# Covering a strand edge of a UPF0102 protein

The surface covered here is the edge of a β-sheet, with a neighbouring helix and loops, on the UPF0102 protein AA931_03390 from Bacillota. A 68-residue minibinder lays its second strand along that edge and rests its second helix alongside. All structures and changes in binding described here are a model's predictions, not experimental observations.

Target sequence: MSKGAYYEEAACQYLTARGLVLLERNYRTQGGEIDLVMRDGATLVFVEVKFRSTLTYGHPLEAVSPVKQRRLKRTALFYLAQTNCCYDAVRFDVLGITKMGQTMKFLWVKGAFE

Starting binder: RRRRRRRRRNMTEEEAFEFLKERGVEINVYDENGGPFLDVVITRPSLLSKDDLEFIFDFVDEYAESLQ

Predicted starting complex, target first:
């Protein structure tokens, strides 16, 4: 299993344990990709999973660039156009995962951008 | 660095957790499945300035070190 696939699985397990329901993994269009598409009650959640094997404590920000945000939003619109379900809201989350020896750190930013 | 942040924010650990909770930052430690597992959830990121985020990351790093 690749490192990317391993950490995406860890992300899915982490978020599922916290009440989110997985709808799709690695949703792809010709214009972009979304790592996880999930549901939090009536909210449709698009999750960007970031893995930082070399990050140390004190890294100030886990940001998605404006270009990436635009690409994610466009890809999310394609997803919405294909679904027959209605959702009360849409949310973009970032889940950062850092493994530091014996400690696994999860940083979950709900609604990281709009 | 704890020493620099202590001069800026002179809080007890309990006070820091309350301060962060009021700002939508939840910090949990689980001791299951092979050791300490630090879980940080930010529920209201729009309420946090860049300085707030730096404080959060510094505090989380110091707290994680205290668990070792």
């Amino acid at each position: 299993m690749s490192k990317g696939a391993y950490y995406e699985e860890a992300a899915c397990q982490y978020l599922t344990a916290r009440g989110l329901v997985l709808l799709e993994r690695n949703y792809r269009t010709q214009g972009g990709e979304i790592d996880l598409v999930m549901r939090d009650g009536a909210t449709l959640v698009f999750v960007e999973v970031k893995f930082r094997s070399t990050l140390t404590y004190g890294h100030p920000l886990e940001a998605v660039s404006p270009v990436k945000q635009r690409r994610l939003k466009r890809t999310a619109l394609f997803y919405l156009a294909q679904t027959n379900c209605c959702y009360d809201a849409v949310r973009f989350d970032v889940l950062g995962i850092t493994k530091m020896g014996q400690t696994m750190k999860f940083l979950w930013v709900k609604g990281a951008f709009e | 660095r704890r020493r620099r942040r202590r001069r800026r924010r002179n809080m007890t650990e309990e006070e820091a957790f309350e301060f962060l909770k009021e700002r939508g930052v939840e910090i949990n430690v689980y001791d299951e499945n092979g050791g300490p597992f630090l879980d940080v959830v930010i529920t209201r990121p729009s309420l946090l300035s860049k300085d707030d985020l730096e404080f959060i990351f510094d505090f989380v790093d110091e707290y994680a070190e205290s668990l070792q």

Each round mutates the working design, the best binder so far, and is compared with it.

## Round 1: p.Pro36Ala/p.Pro45Asn

Problem: What happens when the binder's prolines at either end of the strand become alanine and asparagine?

Solution: Predicted affinity falls. Pro36 only grazes target residues 102–104, while Pro45 rests against target Val109 and Lys110. The variant cannot be placed reliably. Lost packing or rigidity may matter, but neither mutation is isolated.

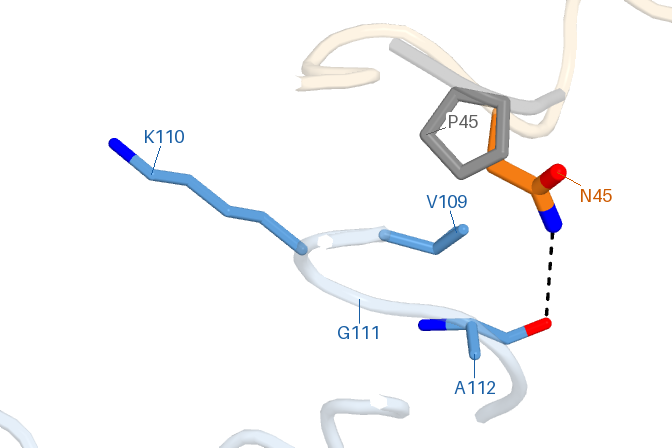
p.Pro45Asn near target Val109 and Lys110, with the old side chain gray, the new one orange and target residues blue. Each close-up shows one of several predicted models, with close polar atoms joined by dashes; the text follows the consensus of the predictions, so the two can differ.

## Round 2: p.Phe57Tyr

Problem: What does an added hydroxyl do on the binder's helix?

Solution: Computed binding holds steady. Phe57 lies against target His59, Pro60 and Leu107; tyrosine instead touches target Leu61 and hydrogen-bonds to its backbone. Binder Pro36 and Gln68 also gain hydrogen bonds, without net benefit. The starting binder is retained.

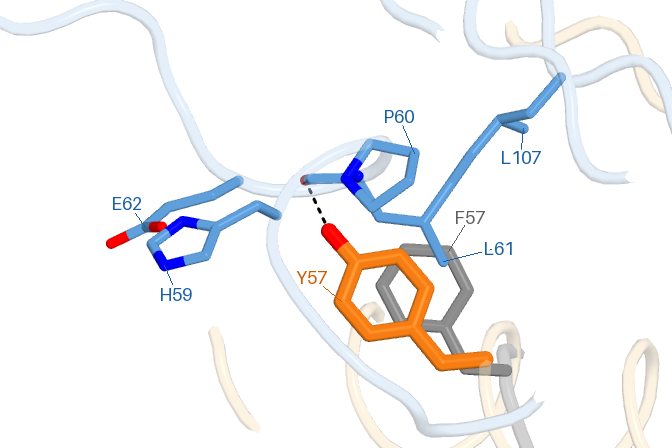
p.Phe57Tyr near target His59, Pro60, Leu61 and Leu107.

## Round 3: p.Phe57Gly/p.Asp61Glu

Problem: How does the helix fare without that ring and with a longer acid?

Solution: Predicted affinity is about the same. Gly57 has no lasting contact, and Glu61 merely brushes target Leu55, whereas Asp61 touches target Tyr57 and forms a salt bridge with Lys105. Binder Leu38 also loses a backbone bond. These contacts appear dispensable here.

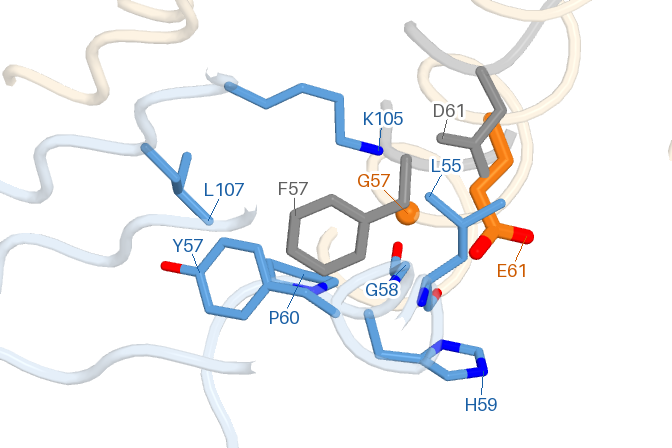
p.Phe57Gly/p.Asp61Glu near target Tyr57, Pro60 and Lys105.

## Round 4: p.Val40Lys/p.Pro45His

Problem: What follows from lysine in mid-strand and histidine in the next loop?

Solution: The variant is far less likely to bind, by the model, and has no dependable placement. Binder Val40 bonds to the backbone of target Phe106 and Trp108 and nestles against Leu107. A charge may suit that greasy spot poorly, though Pro45 is lost too.

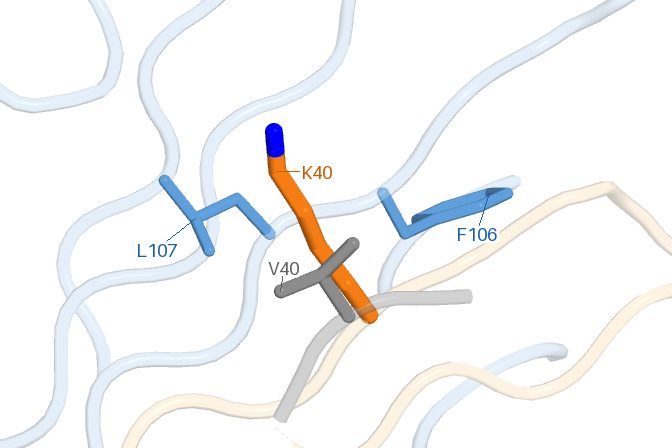
p.Val40Lys near target Phe106 and Leu107.

## Round 5: p.Pro45Asn/p.Phe57Gln

Problem: What if two of the binder's rings become amides?

Solution: Computed binding goes down, and the arrangement of the complex becomes uncertain. Since binder position 57 tolerates even glycine, suspicion falls on losing Pro45, which sits against target Val109 and Lys110.

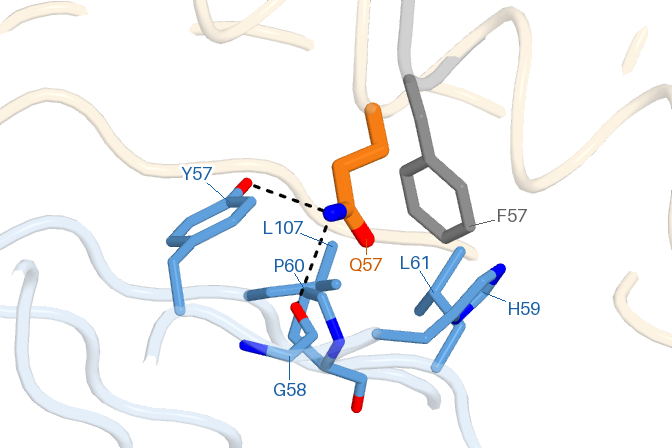
p.Phe57Gln near target His59, Pro60 and Leu107.

## Round 6: p.Leu38Trp/p.Asp39Leu

Problem: How does the strand respond to a bulky ring and the removal of a charge?

Solution: Predicted affinity falls sharply, leaving no trustworthy complex. Binder Leu38 lies against target Lys105 and pairs with the backbone of Met104 and Phe106. Binder Asp39 hydrogen-bonds to target Tyr14 and forms a salt bridge with Arg18, neither of which leucine can do. Either mutation could be responsible.

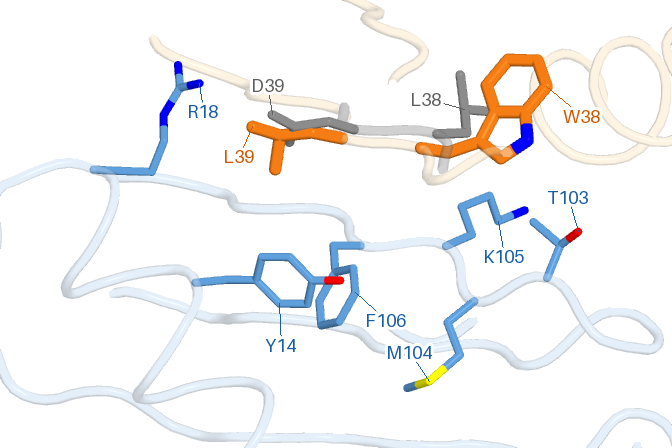
p.Leu38Trp/p.Asp39Leu near target Tyr14, Arg18 and Lys105.

## Round 7: p.Glu54Asn/p.Phe57Gln

Problem: What do two amides on the helix do?

Solution: Computed binding is essentially unchanged. Binder position 54 makes no lasting contact either way, and Gln57 only skims target His59 and Leu61. This tolerance points further toward p.Pro45Asn as the trouble in round 5.

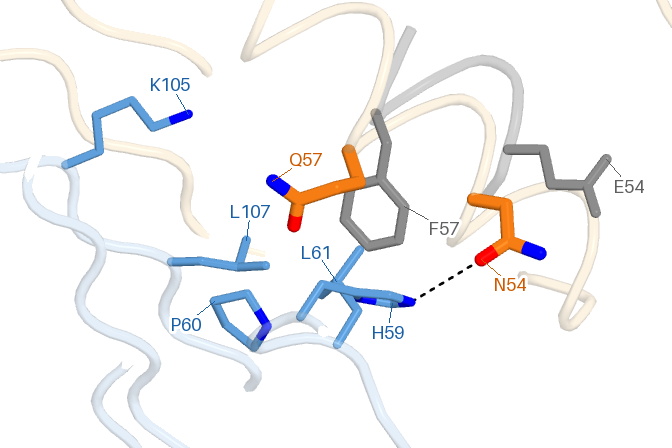
p.Glu54Asn/p.Phe57Gln near target His59, Pro60 and Leu61.

## Round 8: p.Leu38Ala/p.Thr43Lys

Problem: What comes of trimming a strand leucine and adding a loop lysine?

Solution: Computed binding goes down steeply, and the model cannot settle on a placement. Alanine would offer target Lys105 less surface than binder Leu38 does. Binder Thr43 hardly reaches target Lys110, although lysine there would bring like charges together.

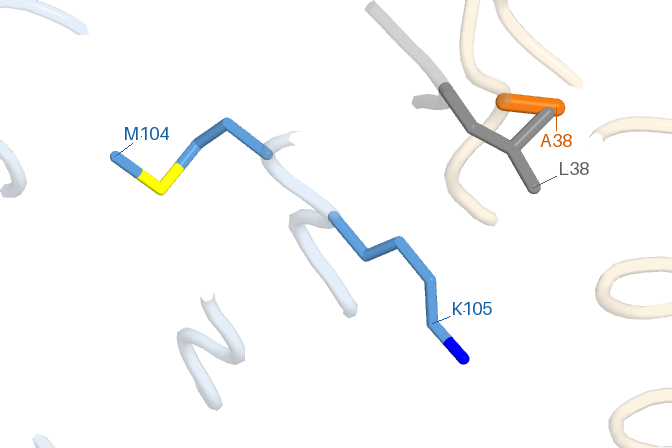
p.Leu38Ala near target Met104 and Lys105, with the variant laid onto the earlier design's pose.

## Round 9: p.Asp39Asn/p.Leu53Gln

Problem: What if a strand acid and a helix leucine both become amides?

Solution: The variant is about as likely to bind, by the model. Asn39 keeps the hydrogen bond and packing with target Tyr14 but loses the Arg18 salt bridge, so that charge seems optional. Gln53, like leucine, leans on target Leu61.

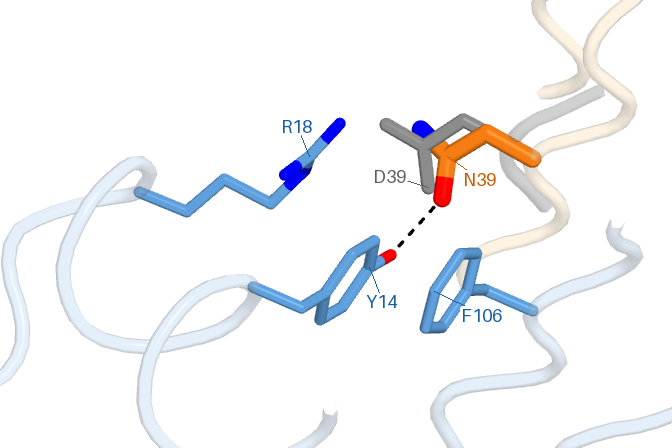
p.Asp39Asn near target Tyr14 and Arg18.

## Round 10: p.Val41Tyr/p.Pro45Val

Problem: How do tyrosine in the strand and valine in the loop fare?

Solution: Predicted affinity falls a long way, with no reliable complex. Binder Val41 fits against target Trp108 and Lys110, where tyrosine may be too large. Pro45 is again replaced, so the cause stays ambiguous.

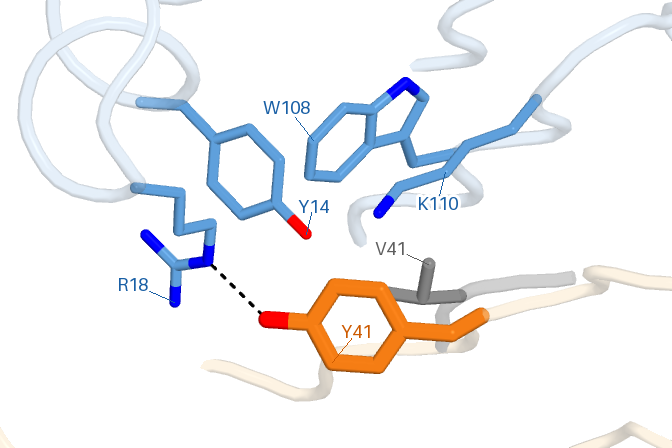
p.Val41Tyr near target Trp108 and Lys110.

## Round 11: p.Ile42Ala/p.Ala64Leu

Problem: What happens when the strand loses bulk and the helix gains it?

Solution: This variant is less likely to bind, by the model, and its position is unresolved. Binder Ile42 covers target Leu107 and Val109 and bonds to the backbone of Trp108 and Lys110; Ala64 has no lasting contact. Lost hydrophobic packing is a plausible but unisolated cause.

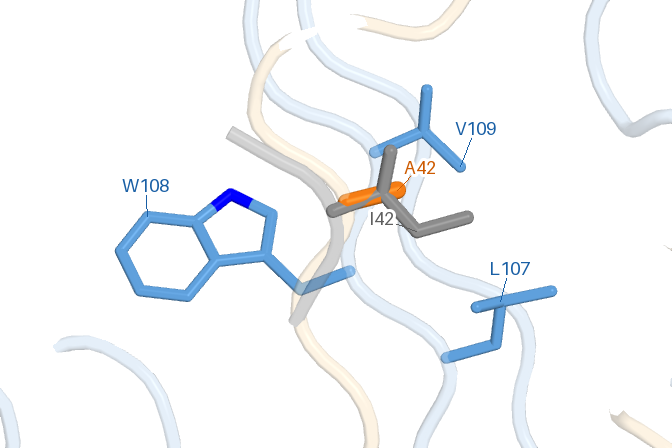
p.Ile42Ala near target Leu107, Trp108 and Val109.

## Round 12: p.Phe37Ile

Problem: What does a branched side chain do in place of the strand's aromatic ring?

Solution: Predicted affinity rises greatly, and this becomes the working design. Phe37 touches target Met104 and Phe106; Ile37 touches only Phe106, while binder Pro36 gains a backbone bond to Met104. That bond also appears in round 2, so it is unlikely to explain everything. Isoleucine's β-branching favors strand geometry and may steady the pairing.

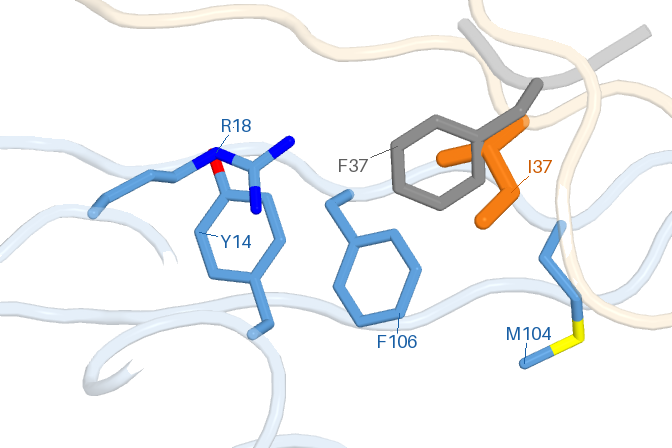
p.Phe37Ile near target Met104 and Phe106.

## Round 13: p.Pro36Lys/p.Phe57Lys

Problem: With Ile37 in place, what do lysines in the strand and helix do?

Solution: Computed binding goes up, and both are carried forward. Pro36 touches target Thr103 and bonds to Met104; Lys36 makes backbone bonds to both Gln102 and Met104. Unlike proline, it has a backbone NH to donate, which may extend the pairing. Binder Lys57 only brushes target Thr56 and Leu61, replacing the ring's packing on His59 and Leu61. Neither mutation can take sole credit.

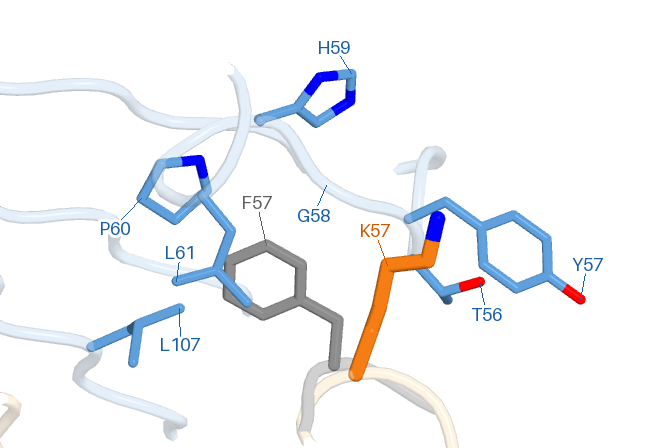
p.Phe57Lys near target Thr56, His59 and Leu61.

## Round 14: p.Val40Trp/p.Gln68Leu

Problem: What follows from tryptophan in mid-strand and leucine at the binder's C-terminus?

Solution: Computed binding goes down drastically, and no placement is convincing. Tryptophan may crowd target Leu107 where Val40 fits, while leucine cannot reproduce a glutamine side-chain bond to the backbone of target Met100. The two effects cannot be separated.

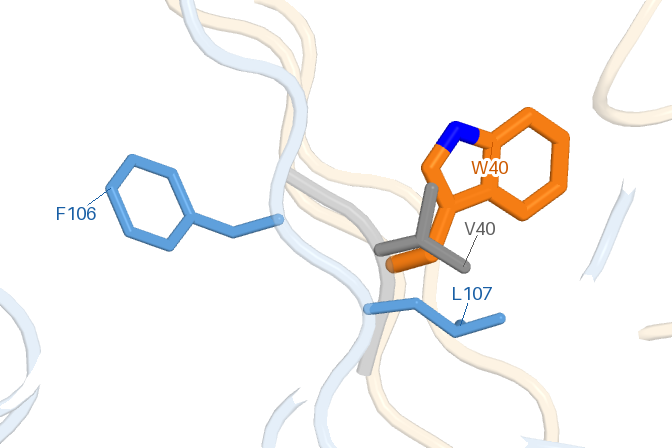
p.Val40Trp near target Phe106 and Leu107.

## Round 15: p.Gly35Ile/p.Val60Thr

Problem: What do isoleucine at the strand's start and threonine in the helix contribute?

Solution: The variant is more likely to bind, by the model, and becomes the working design. Gly35 scarcely meets target Gln102, whereas Ile35 settles against Met104. Thr60 keeps valine's packing on target Lys105 and adds a hydrogen bond. Binder Lys36 and Lys57 also gain contact with target Thr103 and Pro60, respectively. Either mutation, or both, may help.

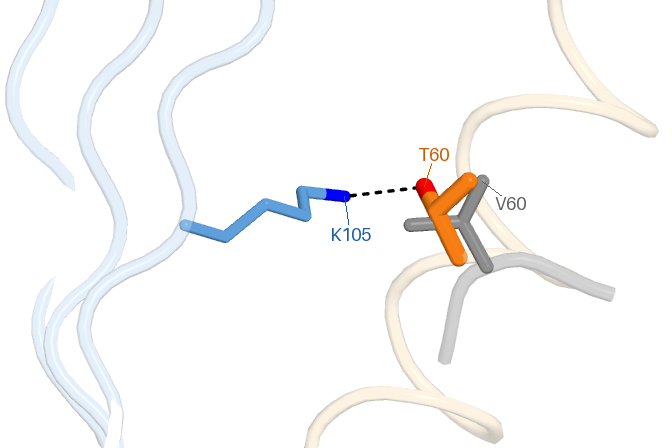
p.Val60Thr near target Lys105.

## Round 16: p.Leu38Trp

Problem: What does this strand tryptophan do by itself?

Solution: Predicted affinity falls heavily. Trp38 keeps leucine's backbone bonds and its packing on target Lys105, while binder Gln68 trades a bond to target Gln102 for one to Thr103. The contacts do not explain the loss, but this mutation could also account for round 6.

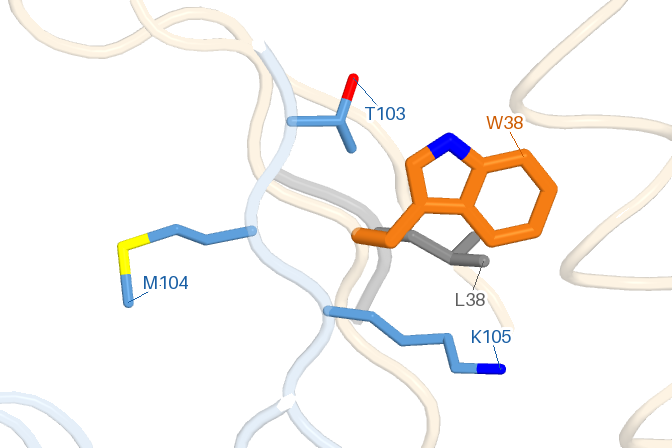
p.Leu38Trp near target Thr103, Met104 and Lys105.

## Round 17: p.Thr43Lys/p.Glu65Lys

Problem: How do lysines in the loop and helix fare?

Solution: Predicted affinity stays level. Lys43, like threonine, just grazes target Lys110. Lys65 loses glutamate's hydrogen bond to target Tyr57, only brushing it and Met100, and binder Lys57 leaves target Pro60. Tolerance of Lys43 here suggests that p.Leu38Ala drives the loss in round 8.

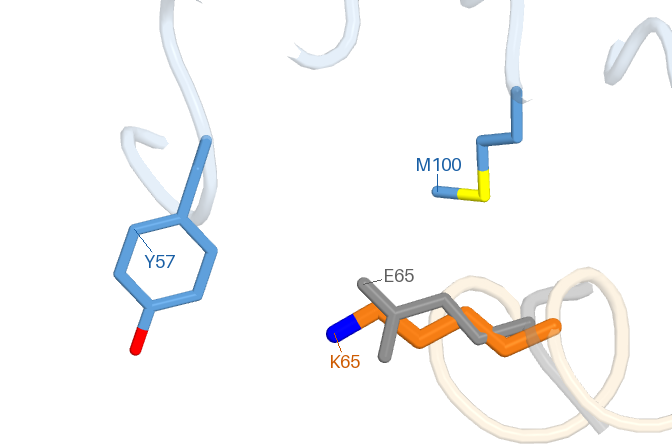
p.Glu65Lys near target Tyr57 and Met100.

## Round 18: p.Glu65Lys

Problem: What does that charge reversal do alone?

Solution: Computed binding shows no real change. Lys65 has no lasting target contact, so the bond from Glu65 to target Tyr57 seems expendable. The working design stays.

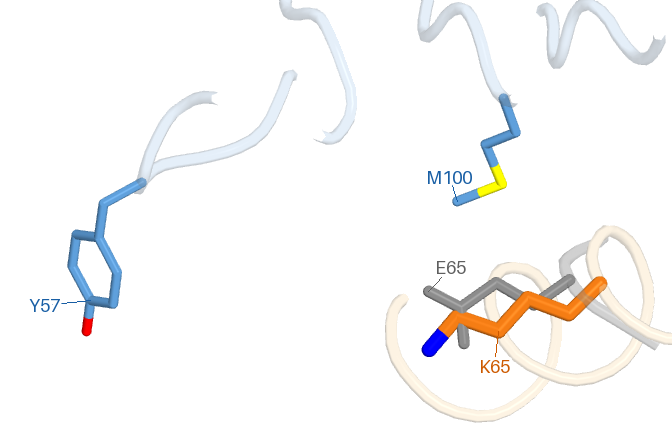
p.Glu65Lys alone, near target Tyr57 and Met100.

## What this target wants

The best design comes from round 15 and carries p.Gly35Ile/p.Pro36Lys/p.Phe37Ile/p.Phe57Lys/p.Val60Thr. Its interface is confidently modelled, and its predicted affinity is far above that of the starting binder.

Final binder: RRRRRRRRRNMTEEEAFEFLKERGVEINVYDENGIKILDVVITRPSLLSKDDLEFIKDFTDEYAESLQ

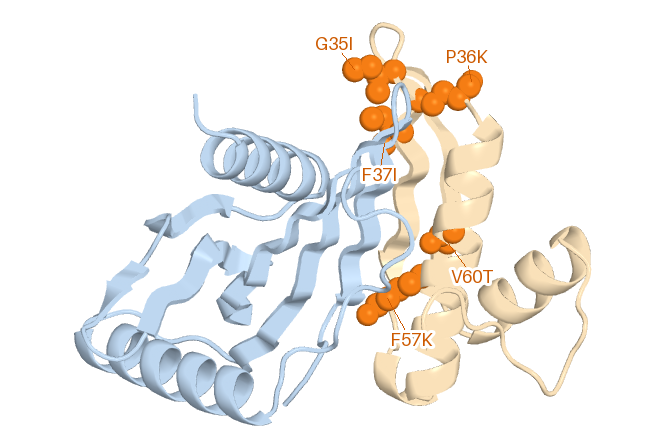
The whole final complex, with the target pale blue, the binder pale orange and side chains that differ from the start as orange spheres.

The predictions favor a binder strand at positions 35–42 whose backbone pairs with target residues 102–110. The clearest preferences are isoleucine over phenylalanine at binder position 37, against target Phe106, and leucine over tryptophan at 38, against Lys105. Paired mutations also support a hydrophobic side chain at 35, a free backbone NH at 36, a hydrogen-bonding group at 39 and a small hydroxyl at 60.

They favor keeping binder Val40, Val41, Ile42 and Pro45, although none is changed alone. The helix is more forgiving, especially at 57 and 65. The changes to avoid, by the model, are large rings at 38, 40 or 41, a charge at 40, and trimming 38 or 42 to alanine.